# Swapping residues in a nanobody against OsmC-like protein

The target was OsmC-like protein: MSVSKAYLKQVKGLTFVGKTDSNHWVTIDGPEDFFGSNAAIRPKELLLLSLAGCTASDVVAILQKKRVKVDNFEMNVTAEMTETHPKIYSSIDLEFVVYGKDIKDKDVERAIQLSEEIYCGVTAMLKSTVKIKTSYRIVEPEE

The starting nanobody, numbered sequentially rather than by an antibody scheme, was: QVQLVESGGGLVQPGRSLRLSCAASGYKFRYTRMAWYRQAPGKQRELVASINYRLDTDYADSVKGRFTISRDNGKNTVYLQMNSLKPEDTAVYYCNVGVGEYWGQGTQVTVSS

Folding the sequences together gives this model.
């Protein structure tokens, strides 16, 4: 059994700073329309980054273990929200963008599948509430 | 130079159908997300339908049961079959390939008597 902790401190208004056990800080704020200062990432946006970062980390690590040469890696994310309160993400589309030469579709598809089914804890926590869909692109070096 | 060429828009009477097409070139799109968005005057662009390579689809509530998205990977083309058109479907329809990555110039759909 292990315990995780987080700390959050108000700076001013709806601007907060927080840190977790990894001892790194993040700043959070709200939009001006909802009395925030628009000075930092929104609370719900952190869910999108958490999901993308978790599954991206799995995919990158799996491809490295398979000795696939990945020159660069990006995630693009879009989400649909419900219209009524509480406004939640009803669906999230994740796009894995893998840069490199001679990268095989099978390796990328397998890495995504392993993250989806086994390794990504954020996917596991969210998927009962949010429809999570994946896609990918392999980009060869620029001409 | 990724190019998206939309076609199939036009002026139609309520209750009729249109089929939009978007042909993509200059990139491999087999495993990407493909989508249609629309924007009516004075409104924000909204998702109409999306489809991924596993053929998982999503539709705006306002079009469910009337519109169907499909893809032909051999032709790098995404389609939107729009049935039972209503005046509120009037908008510029945009093809999107990749998650927010590539956009077409849009095709006007006008539903009016």
């Amino acid at each position: 059994m292990s315990v995780s902790k987080a700390y959050l401190k108000q700076v001013k208004g709806l601007t907060f700073v927080g840190k977790t056990d990894s001892n790194h800080w993040v700043t959070i704020d709200g939009p001006e329309d909802f009395f925030g200062s628009n000075a930092a990432i929104r609370p719900k946006e952190l869910l999108l980054l958490s999901l993308a970062g978790c599954t991206a980390s799995d995919v990158v690590a799996i491809l490295q273990k398979k000795r696939v040469k990945v020159d660069n890696f990006e995630m693009n994310v879009t989400a649909e929200m419900t219209e009524t309160h509480p406004k939640i993400y009803s669906s999230i589309d994740l796009e894995f963008v893998v840069y490199g030469k001679d990268i095989k579709d099978k390796d990328v598809e397998r890495a995504i599948q392993l993250s989806e089914e086994i390794y990504c804890g954020v996917t596991a926590m969210l998927k009962s509430t949010v429809k999570i869909k994946t896609s990918y692109r392999i980009v060869e070096p620029e001409e | 130079q990724v190019q998206l060429v939309e076609s199939g828009g036009g002026l139609v009477q309520p209750g009729r159908s249109l089929r939009l097409s978007c042909a993509a070139s200059g990139y491999k799109f087999r495993y990407t997300r493909m989508a249609w968005y629309r924007q009516a005057p004075g409104k924000q662009r909204e998702l109409v339908a999306s489809i991924n390579y596993r053929l998982d689809t999503d539709y705006a509530d306002s079009v469910k049961g009337r519109f169907t998205i499909s893809r032909d990977n051999g032709k790098n083309t995404v389609y939107l079959q729009m049935n039972s058109l209503k005046p509120e479907d009037t908008a510029v329809y945009y093809c999107n390939v990749g998650v927010g990555e590539y956009w077409g110039q849009g095709t006007q759909v006008t539903v009016s008597s």

All structures and binding effects described here were predicted by computer, not measured at the bench.

## Mutant 1: positions 27 and 31

The first swaps were Y to E at position 27 and Y to L at position 31, both in the binder's CDR1. Y27 had rested against target R137 and V139 and hydrogen-bonded to the I138 backbone. Y31 had touched target D105 and Y136, pairing backbones with the latter.

The swaps were expected to hurt and were dropped. No reliable binding arrangement emerged, so lost aromatic packing was only a possible explanation.

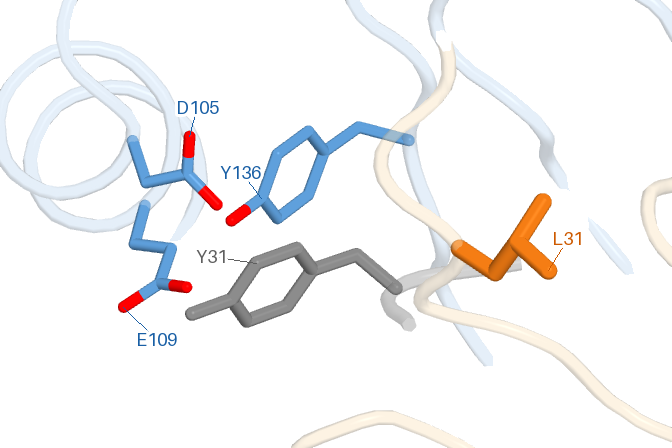
Y to L at binder position 31, with the old side chain gray, the new one orange, and target D105, E109 and Y136 blue. The close-ups each come from a single predicted structure, whose polar contacts are dashed; some don't hold up in repeat predictions, and the text doesn't count them.

## Mutant 2: positions 31, 33 and 54

This mutant combined Y to V at position 31, R to T at position 33 and R to N at position 54. Y31 had leaned on target D105 and Y136, while R33 (CDR1) and R54 (CDR2) had formed salt bridges with target D93 and E116, respectively.

The predicted effect was strongly negative, and the starting design stayed. The binder could not be placed with confidence, perhaps because two acidic target residues had lost their partners.

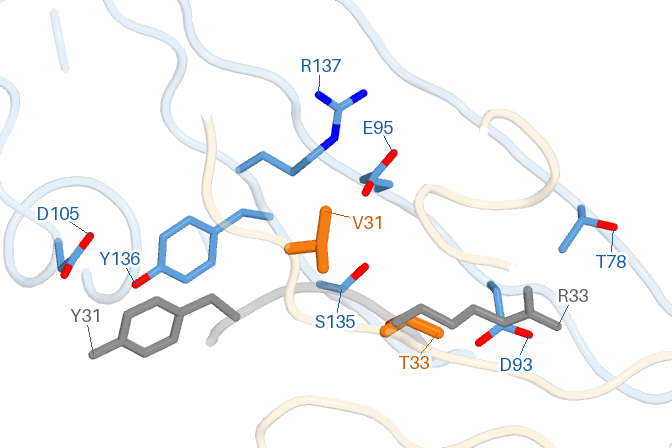
Y to V at position 31 and R to T at position 33, overlaid on the earlier pose, with target D93, D105 and Y136.

## Mutant 3: positions 50 and 98

Next came S to I at position 50 in CDR2 and G to K at position 98 in CDR3. The old residues had only grazed target K133 and E95, respectively.

The pair was predicted to destabilize the complex severely and was discarded. There was no trustworthy structure to inspect, but these sites may have lacked room for larger side chains.

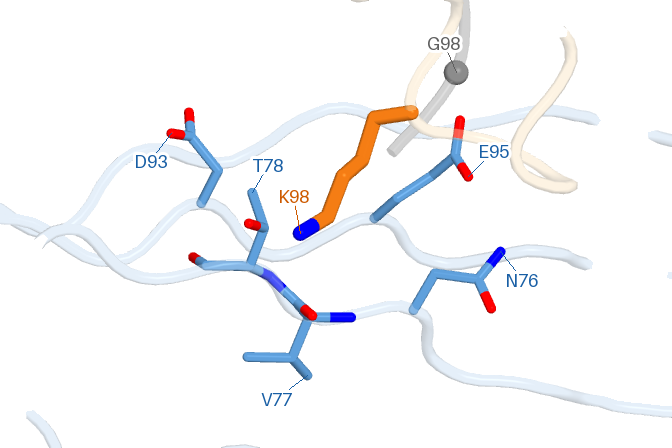
G to K at position 98, overlaid on the earlier pose, with target T78, D93 and E95.

## Mutant 4: positions 56, 58 and 99

The swaps were D to E at position 56, D to N at position 58 and V to I at position 99. In CDR2, D56 had lain against target K133, and D58 had salt-bridged that lysine and hydrogen-bonded to target S91. In CDR3, V99 had covered target N76, V77, T78 and E95, with a backbone hydrogen bond to E95.

Together they were expected to enhance affinity, making this the best design so far. E56 still touched K133, N58 kept the S91 bond without the salt bridge, and I99 additionally reached target D93. Binder Y27 lost its packing against target R137. Isoleucine's extra carbon may have improved the fit, although no swap was tested alone.

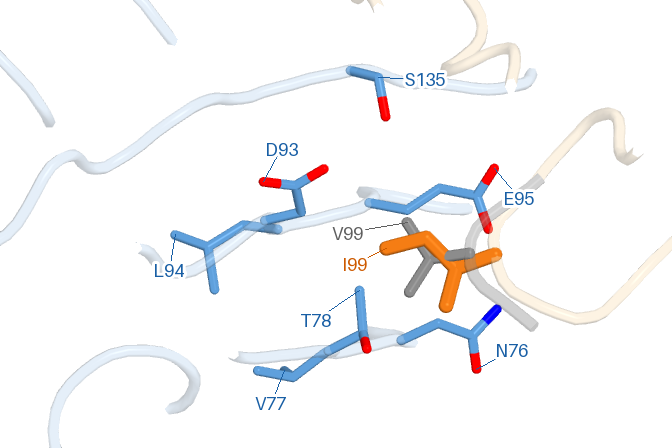
V to I at position 99, with target N76, V77, T78, D93 and E95.

## Mutant 5: positions 31 and 32

CDR1 received Y to R at position 31 and T to S at position 32. Y31 had contacted target D105, Y136 and, by this stage, E109, to which it hydrogen-bonded. T32 had rested on target R137.

The predicted effect was positive, and both swaps were carried forward. R31 formed a salt bridge with E109, kept the backbone pairing with Y136 and added a hydrogen bond to that residue. S32 only brushed the target. A positive charge beside an acidic helix plausibly outweighed the lost packing, though the serine's share was unknown.

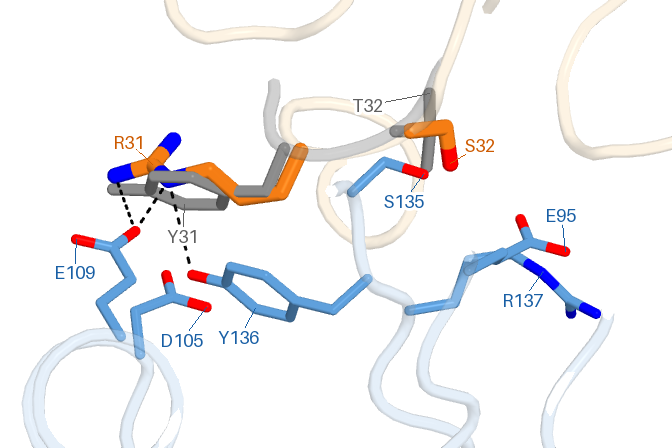
Y to R at position 31 and T to S at position 32, with target E109, Y136 and R137.

## Mutant 6: positions 53 and 58

CDR2 received Y to Q at position 53 and N to S at position 58. Y53 had lain across target E109, S135 and Y136, and N58 had hydrogen-bonded to target S91.

This mutant was expected to reduce affinity and was set aside. Q53 traded the ring's packing for a hydrogen bond to the target T134 backbone, while the shorter S58 lost the S91 bond. Either loss could have mattered.

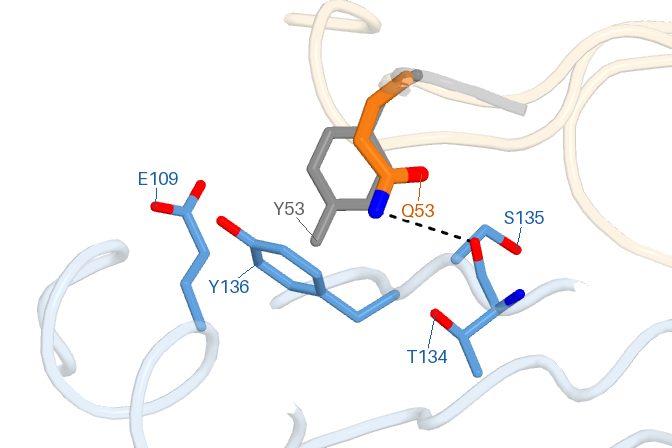
Y to Q at position 53, with target E109, T134, S135 and Y136.

## Mutant 7: positions 34 and 100

The swaps were M to L at position 34 in CDR1 and G to N at position 100 in CDR3. Neither old residue had made lasting contact with the target.

They were predicted to stabilize the complex, and the mutant became the best design so far. Neither new residue made lasting contact either, and binder R31 lost its packing against target E109 while keeping the salt bridge. The contacts did not explain the gain, though better-supported loops were one possibility.

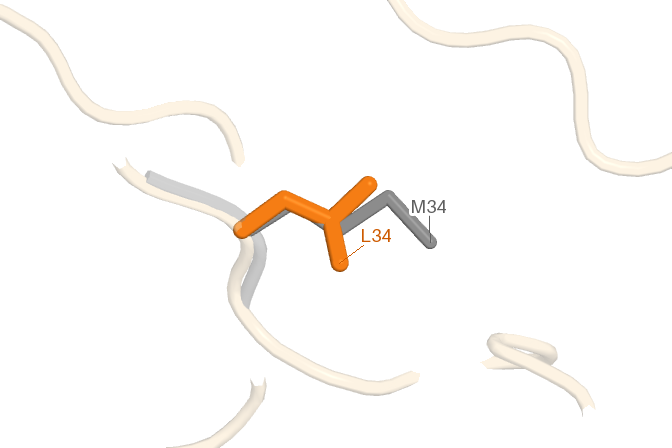
M to L at position 34, with no target residue near enough to draw.

## Mutant 8: positions 33 and 99

This mutant paired R to K at position 33 with I to V at position 99. R33 had pressed against target D93 and salt-bridged it. I99 had covered target N76 to T78 and D93 to E95.

The predicted effect was strongly negative, so neither was kept. No dependable binding arrangement was found. Lysine preserved the charge but may have lacked arginine's reach and hydrogen-bonding geometry, and the smaller valine could also have contributed.

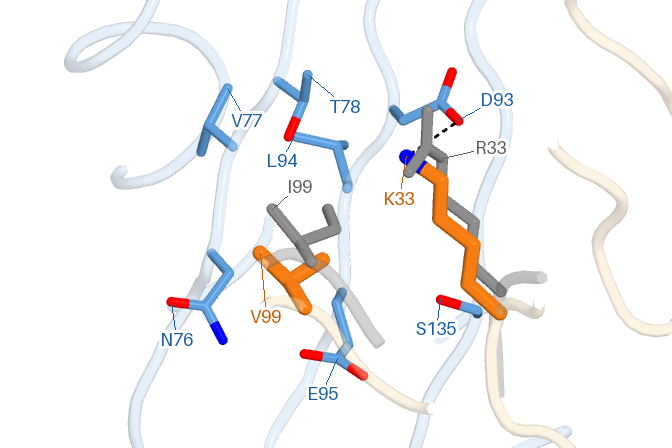
R to K at position 33 and I to V at position 99, with target T78, D93 and E95.

## Mutant 9: positions 27 and 99

Here Y to R at position 27 accompanied I to V at position 99. Y27 had by now only skimmed target R137, while I99 had covered the strand patch around target T78 and E95.

Predicted affinity was essentially unchanged, and the best design so far stood. R27 lay against R137 despite their like charges, and V99 no longer covered target D93 and L94. Binder N100 and E101 gained hydrogen bonds to the target V77 backbone and N76, respectively, while E101 lost its packing against R137. These changes may have cancelled out. Valine's acceptability here cast suspicion on K33 in mutant 8.

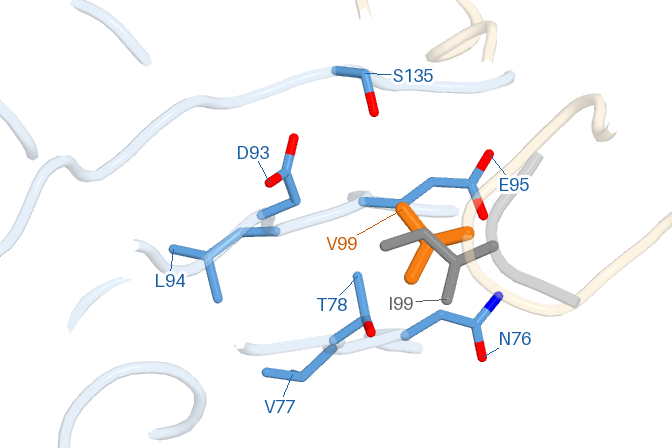
I to V at position 99, with target N76, V77, D93 and L94.

## Mutant 10: positions 31, 54 and 99

The swaps were R to K at position 31, R to L at position 54 and I to V at position 99. The arginines had salt-bridged target E109 and E116, respectively, and I99 had occupied its strand patch.

The combination was expected neither to help nor to hurt, and was not adopted. K31 preserved the E109 bridge and the backbone pairing with target Y136, L54 made no lasting contact, and V99 covered less. Binder Y27 regained packing against target R137, while binder R30 lost a salt bridge to target D105. Lysine apparently sufficed at 31, and the E116 bridge seemed dispensable.

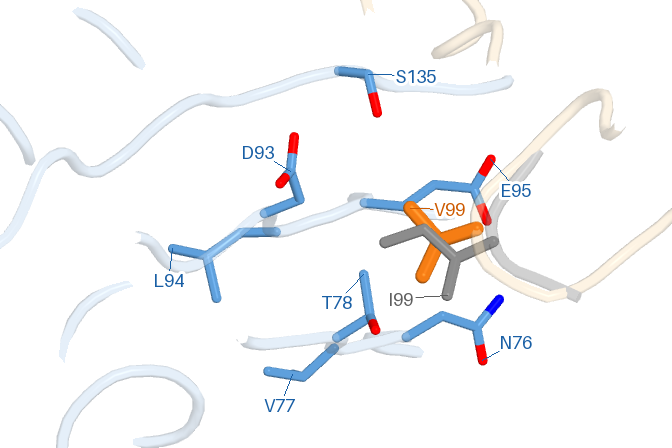
I to V at position 99, with target T78, D93, L94 and E95.

## Mutant 11: positions 31 and 53

This mutant carried R to V at position 31 and Y to R at position 53. Both old residues had engaged target E109 and Y136, and Y53 had also touched target S135.

The swaps were expected to reduce affinity sharply and were rejected. The binder's placement was uncertain, but removing a salt bridge and an aromatic ring from the same patch was a plausible cause.

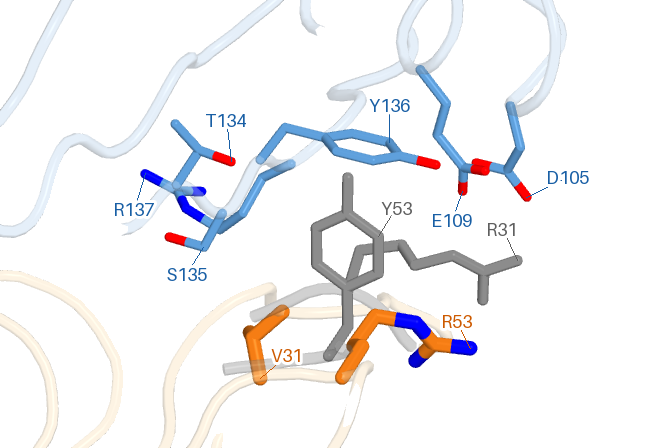
R to V at position 31 and Y to R at position 53, overlaid on the earlier pose, with target E109, S135 and Y136.

## Mutant 12: positions 33 and 53

Next were R to D at position 33 and Y to W at position 53. R33 had paired with target D93, and Y53 had covered target E109, S135 and Y136.

A large destabilization was predicted, leaving the best design so far in place. No convincing complex emerged. D33 probably repelled target D93, and tryptophan may have been too bulky.

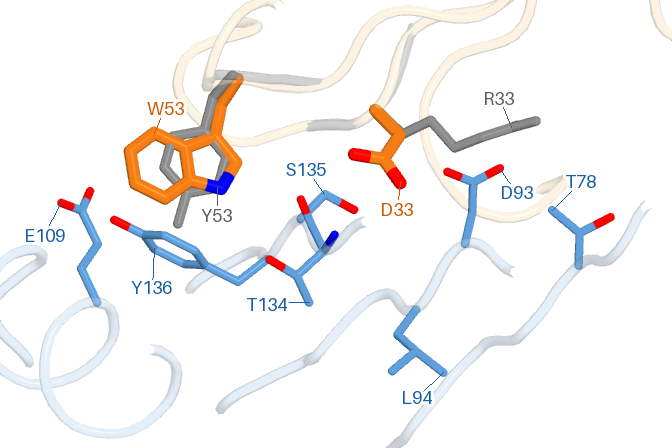
R to D at position 33 and Y to W at position 53, overlaid on the earlier pose, with target D93, E109 and Y136.

## Mutant 13: positions 30 and 50

The swaps were R to I at position 30 in CDR1 and S to A at position 50. R30 had salt-bridged target D105, and S50 had lightly touched target D93 and K133.

They were expected to hurt and were not retained. I30 made no lasting contact, and A50 only grazed D93. The missing bridge may have contributed, but mutant 10 had lost it without a net penalty, so the serine's hydroxyl could also have mattered.

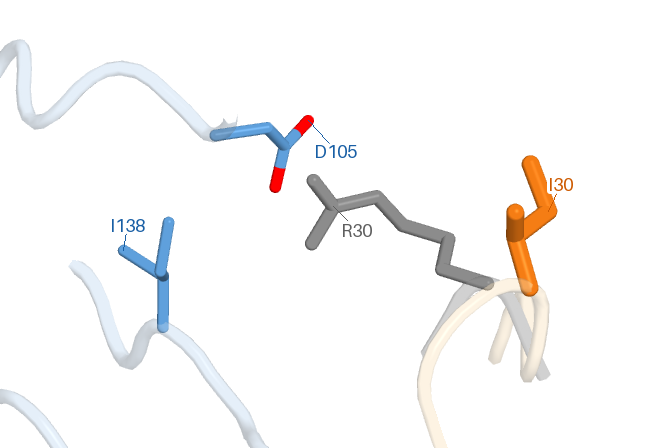
R to I at position 30, with target D105 and I138.

## Mutant 14: positions 31 and 100

Two starting residues returned through R to Y at position 31 and N to G at position 100. R31 had engaged target E109 and Y136, while N100 had no steady partner.

The predicted effect was strongly negative, and both reversions were dropped. Y31 touched target D105, E109 and Y136, but offered E109 a hydrogen bond in place of a salt bridge. Binder R30 lost its D105 bridge, binder D61 approached the like-charged target E83, and binder Y27 regained packing against target R137. Poorer charge pairing, perhaps with a looser CDR3, was the likely cost.

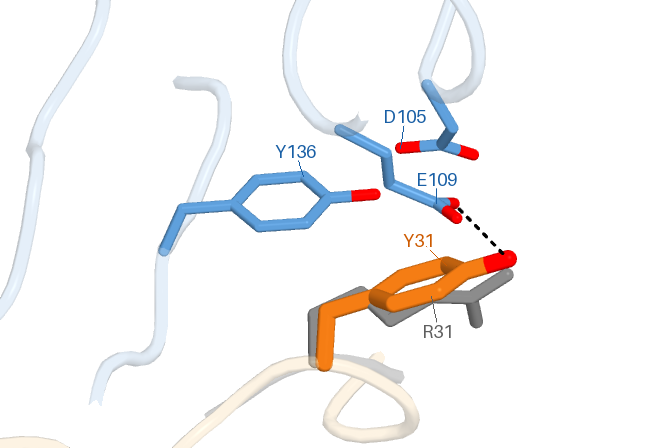
R to Y at position 31, with target D105, E109 and Y136.

## Mutant 15: positions 31, 58 and 100

This mutant repeated R to Y at position 31 and N to G at position 100, adding N to D at position 58. R31 had engaged target E109 and Y136, N58 had bonded to target S91, and N100 had lacked a partner.

The trio was expected to reduce affinity and was not kept. Y31 and G100 behaved as before, and binder R30 again lost its bridge. D58 retained the S91 bond and salt-bridged target K131 and K133, although it sat near the acidic target D93. The penalty was milder than in mutant 14, suggesting that aspartate offered some compensation.

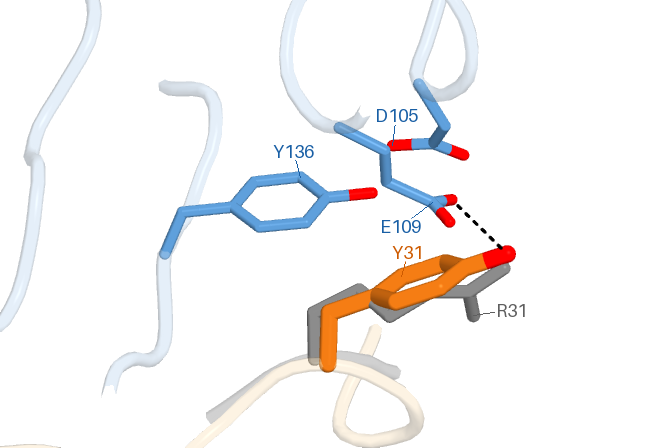
R to Y at position 31, beside target D105, E109 and Y136.

## The final design and what the target wanted

Mutant 7, which also carried the swaps from mutants 4 and 5, was the best overall: QVQLVESGGGLVQPGRSLRLSCAASGYKFRRSRLAWYRQAPGKQRELVASINYRLETNYADSVKGRFTISRDNGKNTVYLQMNSLKPEDTAVYYCNVGINEYWGQGTQVTVSS

It was predicted to bind far better than the starting nanobody, with moderate confidence in the modelled interface.

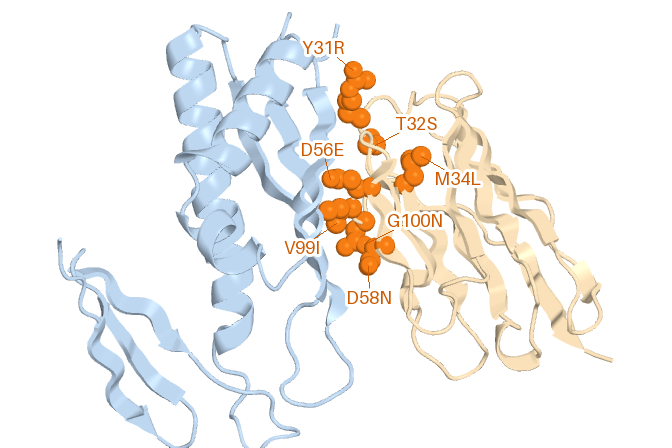
The final complex, with the target pale blue, the binder pale orange and side chains that differ from the start as orange spheres.

The predictions favored positive CDR1 side chains facing the target's acidic residues: R30 against D105, arginine or lysine at 31 against E109, and R33 against D93. Position 33 seemed to need arginine specifically, although it was never changed alone. Along the target's strands, they favored tyrosine at 53 over S135 and Y136, asparagine or aspartate at 58 to reach S91, and isoleucine or valine at 99 on the patch around T78 and E95.

Binder R31, N52 and T57 added hydrogen bonds along the target strand containing K131 to Y136, while binder L47, E56 and E101 met target E80, K133 and R137, respectively. L34 and N100 were favored as a pair despite lacking steady contacts, and positions 27 and 54 looked tolerant in the final design.

The predictions disfavored combinations that replaced R30, R33, S50 or Y53, put leucine or valine at 31, shortened 58 to serine, or placed lysine at 98.